Researcher: The site on this DUF736 domain-containing protein mixes greasy strand residues with charged ones in and around its loops. A minibinder must cover the former without stranding the latter.

The target is: MICGNFKATDRGFHGEIRFFGASEKVEILRIDEKASDKSPDYRIVAADNESIEFGVGWLKSAKDGKPYASLKLNPVLAPDVHLRLVSTETTDKFELKVD

The starting binder is: NSGLSEEERRERERRERFKELAAYLSLLLNYDQIEAMVEAYKAGRLEEFIEGQGPAKRRRLEQVAENYGDILLEVLEFVLRRMRAQ

Predicted complex (target, then binder):
């Protein structure tokens, strides 16, 4: 199920997430320097206030080898919701899907 | 479609590798990093560029160079062009 459409930007991805009967504009920002392989690769923040963090994510590969960003939202906002940011046929366009 | 040939099979596989790498680089790197990587590649300094990255990114880019070296510049330039069209 698609719950958002995203466009690649110089810092990550910009788009919208539909949750809880609403939609929210977000930035998925790349974290370039990480202390360990387990640390997040992405931070999900409100587009209009990047001090508000909605969640984090990791760059992974699916079983078929296709890369995606695995996103985990803050449990307070959306408990037990796991998302994947996946590529489309258009190189700079990405879809957010419920895992 | 009918008419599958060895040439058609190889072309499909190349397109899939191209798409796979383009998605990976778009997920891993920002615009400035793609630009810097292209410049380093063309200057014959790609290995130096990769060695200068932090440990996690270096490992990921080393694997990219090992597995996709034959199409790496072509994909980097494609991704950069698409990002600039934003």
């Amino acid at each position: 199920m698609i719950c958002g459409n995203f466009k690649a930007t110089d810092r990550g991805f910009h788009g919208e997430i539909r949750f809880f009967g609403a939609s929210e504009k977000v930035e998925i920002l790349r974290i370039d320097e990480k202390a360990s392989d387990k640390s997040p690769d992405y931070r999900i923040v409100a587009a209009d206030n990047e001090s508000i963090e909605f969640g984090v994510g990791w760059l992974k590969s699916a079983k078929d080898g296709k890369p995606y960003a695995s996103l985990k939202l803050n449990p307070v906002l959306a408990p037990d919701v796991h998302l994947r940011l996946v590529s489309t046929e258009t190189t700079d366009k990405f879809e957010l899907k419920v895992d | 479609n009918s008419g599958l040939s060895e040439e058609e099979r190889r072309e499909r596989e190349r397109r899939e590798r191209f798409k796979e790498l383009a998605a990976y680089l778009s997920l891993l790197l920002n615009y400035d990093q793609i630009e810097a990587m292209v410049e380093a590649y063309k200057a014959g300094r790609l290995e130096e560029f990769i060695e200068g990255q932090g440990p996690a990114k270096r490992r990921r880019l080393e694997q990219v160079a090992e597995n996709y070296g034959d199409i790496l510049l072509e994909v980097l330039e494609f991704v950069l062009r698409r990002m600039r069209a934003q």

Modeller: All structures here are computed, and every gain, loss or neutral effect is likewise an estimate, not a measurement. Each variant is compared with the parent sequence, the best design so far.

Researcher: What does K57F do? In binder helix 4, K57 forms a salt bridge with target D32.

Modeller: Predicted binding is greatly reduced, and no reliable complex emerges. Phenylalanine cannot pair with a carboxylate, which probably leaves the target aspartate without its partner.

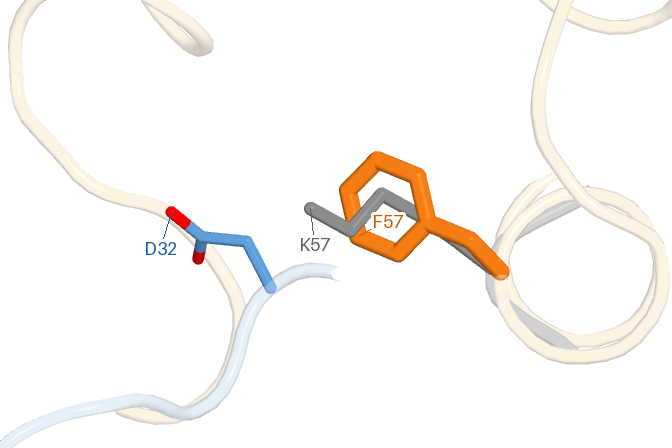
K57F beside target D32, with the old side chain gray, the new one orange and target residues blue. Here and below, any dashes link polar atoms that lie close in one sampled model; the text goes by what most predictions agree on, which may be fewer bonds.

Researcher: And Q53R? This binder loop glutamine has no lasting contact with the target.

Modeller: The modelled interface improves, making this the parent sequence. The arginine makes no lasting contact either. Elsewhere, binder N30 gains a hydrogen bond to target R30, while binder A23 leaves target P67. Any benefit seems indirect.

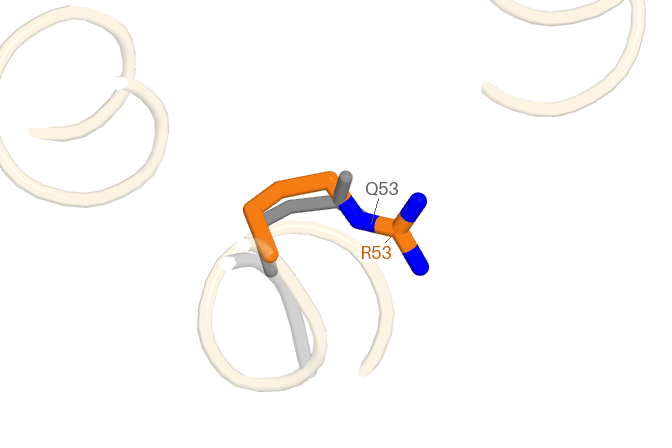
Q53R, with no target residue near enough to draw.

Researcher: What about L28R with F78M? L28 in helix 1 rests on target L59, and F78 in helix 5 on target T91.

Modeller: The pair is predicted to be very harmful. Both replacements keep those contacts, but binder R60 loses its salt bridge to target D41 and its packing on target L59. The added positive charge may displace it, though neither substitution is isolated.

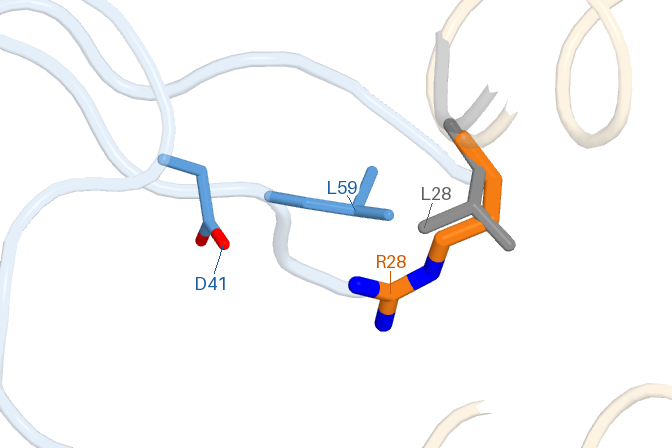
L28R near target D41 and L59.

Researcher: Take K19R with L28D, both in helix 1. K19 pairs with target E89, and L28 lies against target L59.

Modeller: The modelled interface deteriorates sharply. The arginine only grazes target E89. The aspartate still meets target L59, but binder Y24 loses that contact. A lost ion pair and a charge against leucine could both contribute.

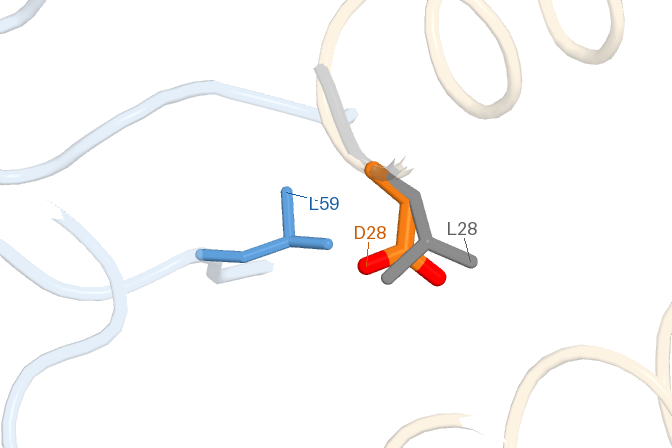
L28D beside target L59.

Researcher: How does L27W fare? This helix 1 leucine nestles among target F13, L59, P67, Y68 and F94, with backbone hydrogen bonds to target R30 and Y42.

Modeller: It is predicted to be severely damaging. No dependable binding arrangement remains, plausibly because tryptophan is too bulky for the pocket.

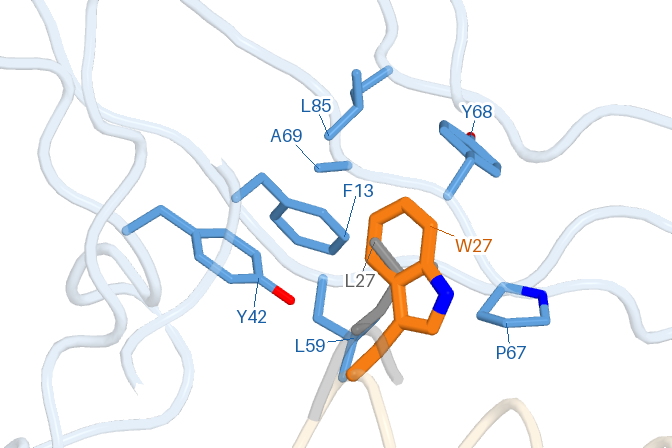
L27W among target F13, Y42, L59, P67, Y68 and A69.

Researcher: And S26M, next door? The serine's backbone hydrogen-bonds to target R30.

Modeller: Predicted binding is improved, and the substitution joins the parent sequence. Methionine keeps that bond and packs against target T91, D92 and F94, although binder L27 loses its own bond to target R30. The longer, nonpolar chain likely covers surface that serine leaves open.

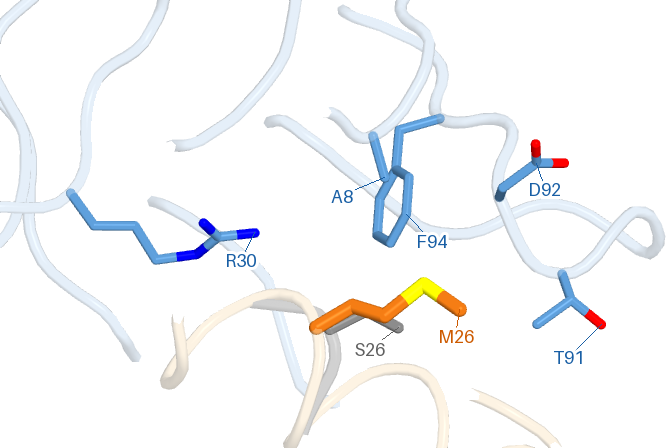
S26M near target R30, T91, D92 and F94.

Researcher: What of R59L with F78W? Binder R59 in helix 4 forms a salt bridge with target D37, and F78 touches target T91.

Modeller: Predicted binding is heavily reduced. The leucine finds no stable partner. Tryptophan stays on target T91, but binder M26 and R82 lose contact with it. Crowding there, the missing salt bridge, or both may be responsible.

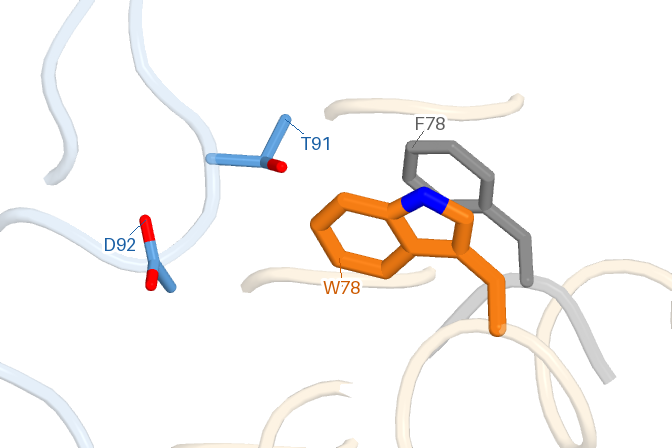
F78W beside target T91 and D92.

Researcher: Consider K57D with Q86N. K57 bonds to the side chain and backbone of target D32, while the binder's terminal Q86 lies on target K7.

Modeller: Together they are predicted to be harmful. Asparagine makes hydrogen bonds to target K7 and D92, but the new aspartate sits near target D41. Trading attraction for repulsion probably outweighs those bonds, in keeping with K57F.

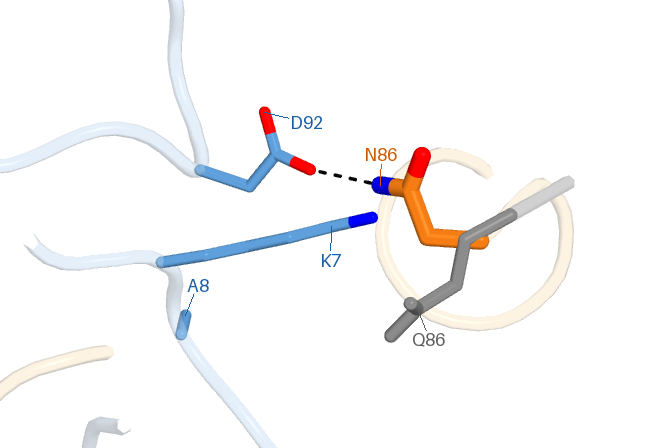
Q86N near target K7, A8 and D92.

Researcher: What happens with E20D? This helix 1 glutamate only brushes the target stretch from D64 to P67.

Modeller: Predicted binding is essentially unchanged, so the parent sequence stays. The aspartate touches target P67, and both it and binder E16 form salt bridges with target K66. Exposed ion pairs may gain little over contact with water.

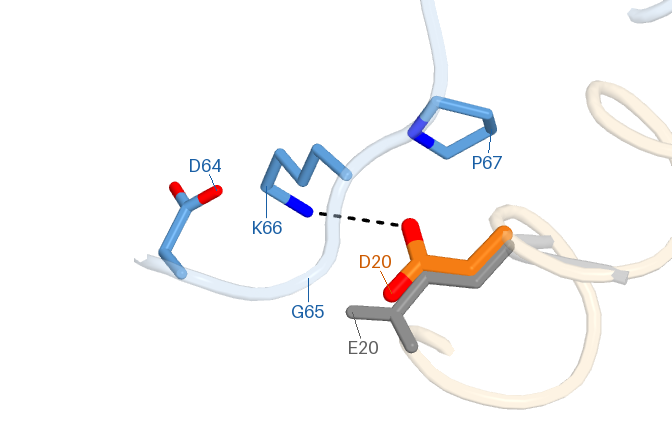
E20D beside target D64, G65, K66 and P67.

Researcher: And L27D, at the leucine enclosed by target F13, L59, P67, Y68 and F94?

Modeller: The modelled interface deteriorates drastically, with no credible placement of the binder. Stripping water from a carboxylate to bury it among nonpolar groups is probably too costly.

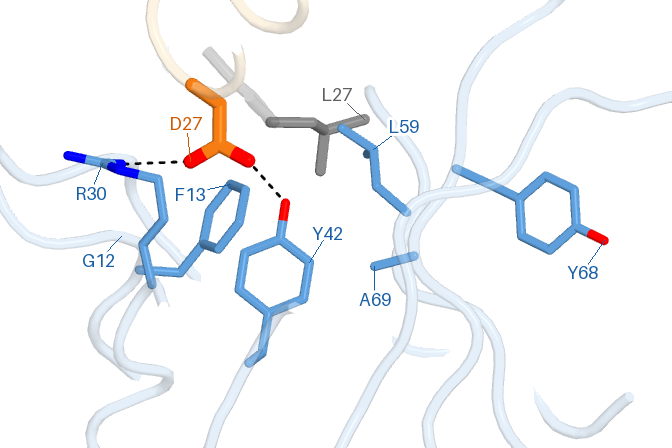
L27D near target F13, R30, Y42, L59 and Y68.

Researcher: How about L28Y, replacing the leucine that meets target L59?

Modeller: It is predicted to be tolerated, with no clear gain, and is not kept. Tyrosine reaches target L59 and P67, but binder Y24 and L27 lose contact with target L59. The ring appears to redistribute packing rather than add to it.

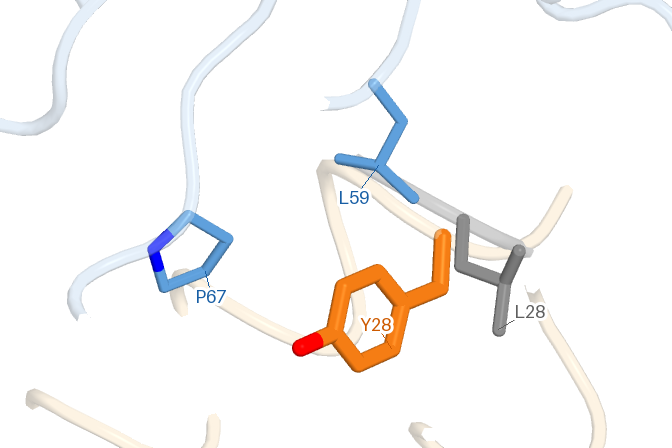
L28Y against target L59 and P67.

Researcher: What comes of R60D with R82N? R60 in helix 4 pairs with target D41, rests on target L59 and lies near the like-charged target K34. R82 in helix 5 packs against target T91.

Modeller: This combination is predicted to be highly damaging. Both shorter side chains hardly reach the target, and the salt bridge disappears. Lost reach and reversed charge are plausible causes, but their shares cannot be separated.

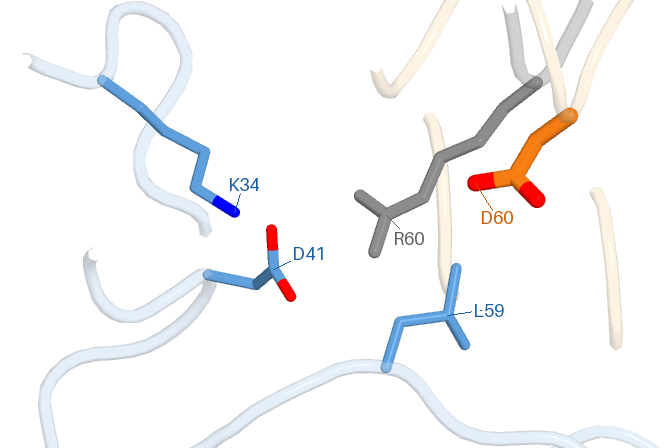
R60D near target K34, D41 and L59.

Researcher: And L27I with R82E? L27 occupies the pocket by target F13 and F94, and R82 contacts target T91.

Modeller: Predicted binding is sharply reduced, leaving no trustworthy complex. Isoleucine branches closer to the backbone and may fit poorly, while glutamate could repel target D92. Either might account for the result.

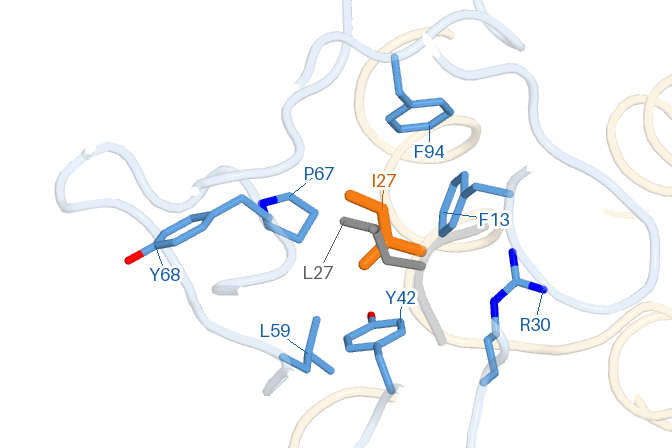
L27I among target F13, Y42, L59, P67, Y68 and F94.

Researcher: What about L27K with Y31R? L27 fills that same pocket. Y31 in helix 2 lies against target D10, and their backbones share a hydrogen bond.

Modeller: The pair is predicted to be extremely harmful, and the binder's position becomes uncertain. Burying lysine's charge is a likely cause, echoing L27D, while the arginine's own effect is unknown.

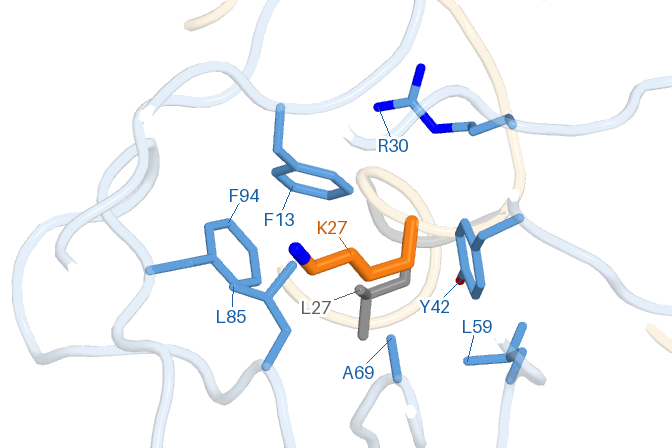
L27K, overlaid on the parent sequence's pose, near target F13, R30, Y42, L59 and F94.

Researcher: How does N30T compare? Binder N30, in the loop after helix 1, touches target R11 and hydrogen-bonds to target R30.

Modeller: The modelled interface deteriorates. Threonine makes only glancing contact with target D10 and R30. It probably lacks the reach and geometry of asparagine's amide.

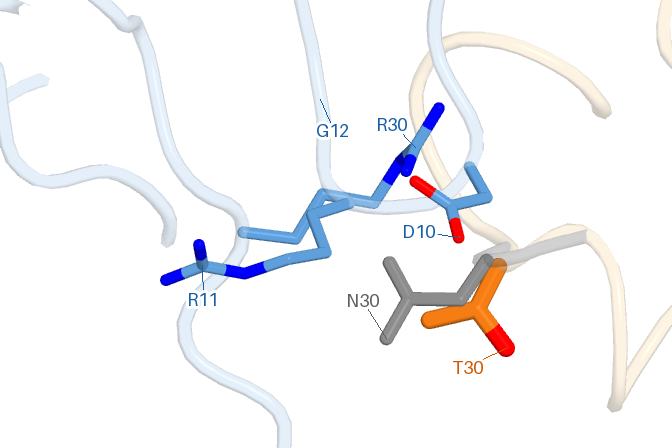
N30T near target D10, R11, G12 and R30.

Researcher: And L27A, where leucine contacts target F13, L59, P67, Y68 and F94?

Modeller: Predicted binding is reduced by a wide margin. Alanine has backbone bonds to target R30 and Y42, but packs only against target L59. Binder M26, N30 and Y31 also lose interactions, suggesting that an underfilled pocket unsettles its surroundings.

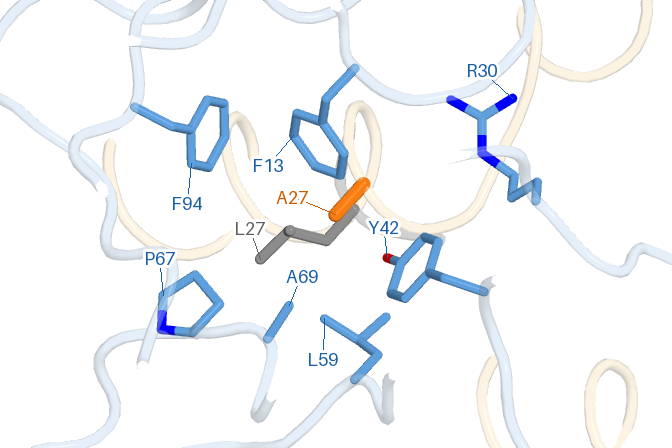
L27A among target F13, R30, Y42, L59, P67 and F94.

Researcher: What about E20L with Y31M? E20 skims target D64 through P67, and Y31 has packing and a backbone bond with target D10.

Modeller: These are predicted to be advantageous, and both enter the parent sequence. Leucine lies against target K66, presumably along its hydrocarbon stem. Methionine preserves both interactions with target D10, and binder M83 now reaches target A8 and T9. Broader packing may explain the gain, but neither substitution can be credited alone.

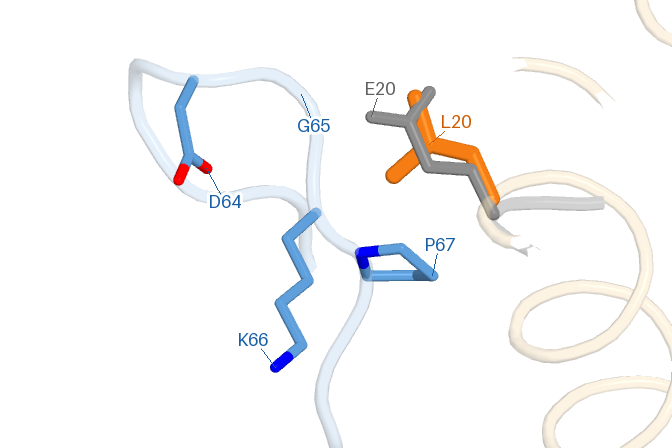
E20L beside target D64, G65, K66 and P67.

Researcher: Which design comes out best overall?

Modeller: The one carrying E20L, S26M, Y31M and Q53R. Its interface is modelled with confidence, and its predicted binding is greatly improved over the start.

Its sequence is: NSGLSEEERRERERRERFKLLAAYLMLLLNMDQIEAMVEAYKAGRLEEFIEGRGPAKRRRLEQVAENYGDILLEVLEFVLRRMRAQ

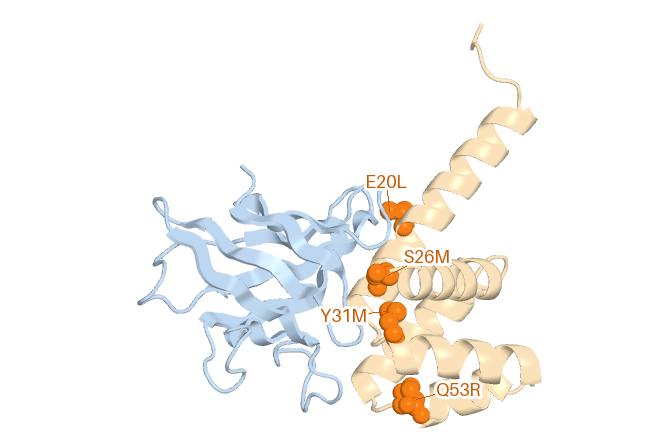
The final complex, with the target pale blue, the binder pale orange and the substituted side chains as orange spheres.

Researcher: So what does this target want from a binder?

Modeller: The predictions favor leucine at binder position 27, in the pocket of target F13, L59, P67, Y68 and F94. Larger, smaller or acidic residues there are each predicted to be very damaging. Beside it, they favor methionine at 26 for nonpolar reach and asparagine at 30 for its bond to target R30. Position 28 accepts leucine or tyrosine, whereas charges there appear only in poorer, paired variants. Leucine at 20 and methionine at 31 are favored together, as is arginine at 53, for unclear reasons.

Around that core, the predictions favor positive binder residues facing target carboxylates: K57 with D32 most directly, and, on evidence from paired substitutions, K19 with E89, R59 with D37 and R60 with D41. They argue against burying charge in the pocket or giving up these salt bridges, and suggest that extra contacts alone do not guarantee a better design.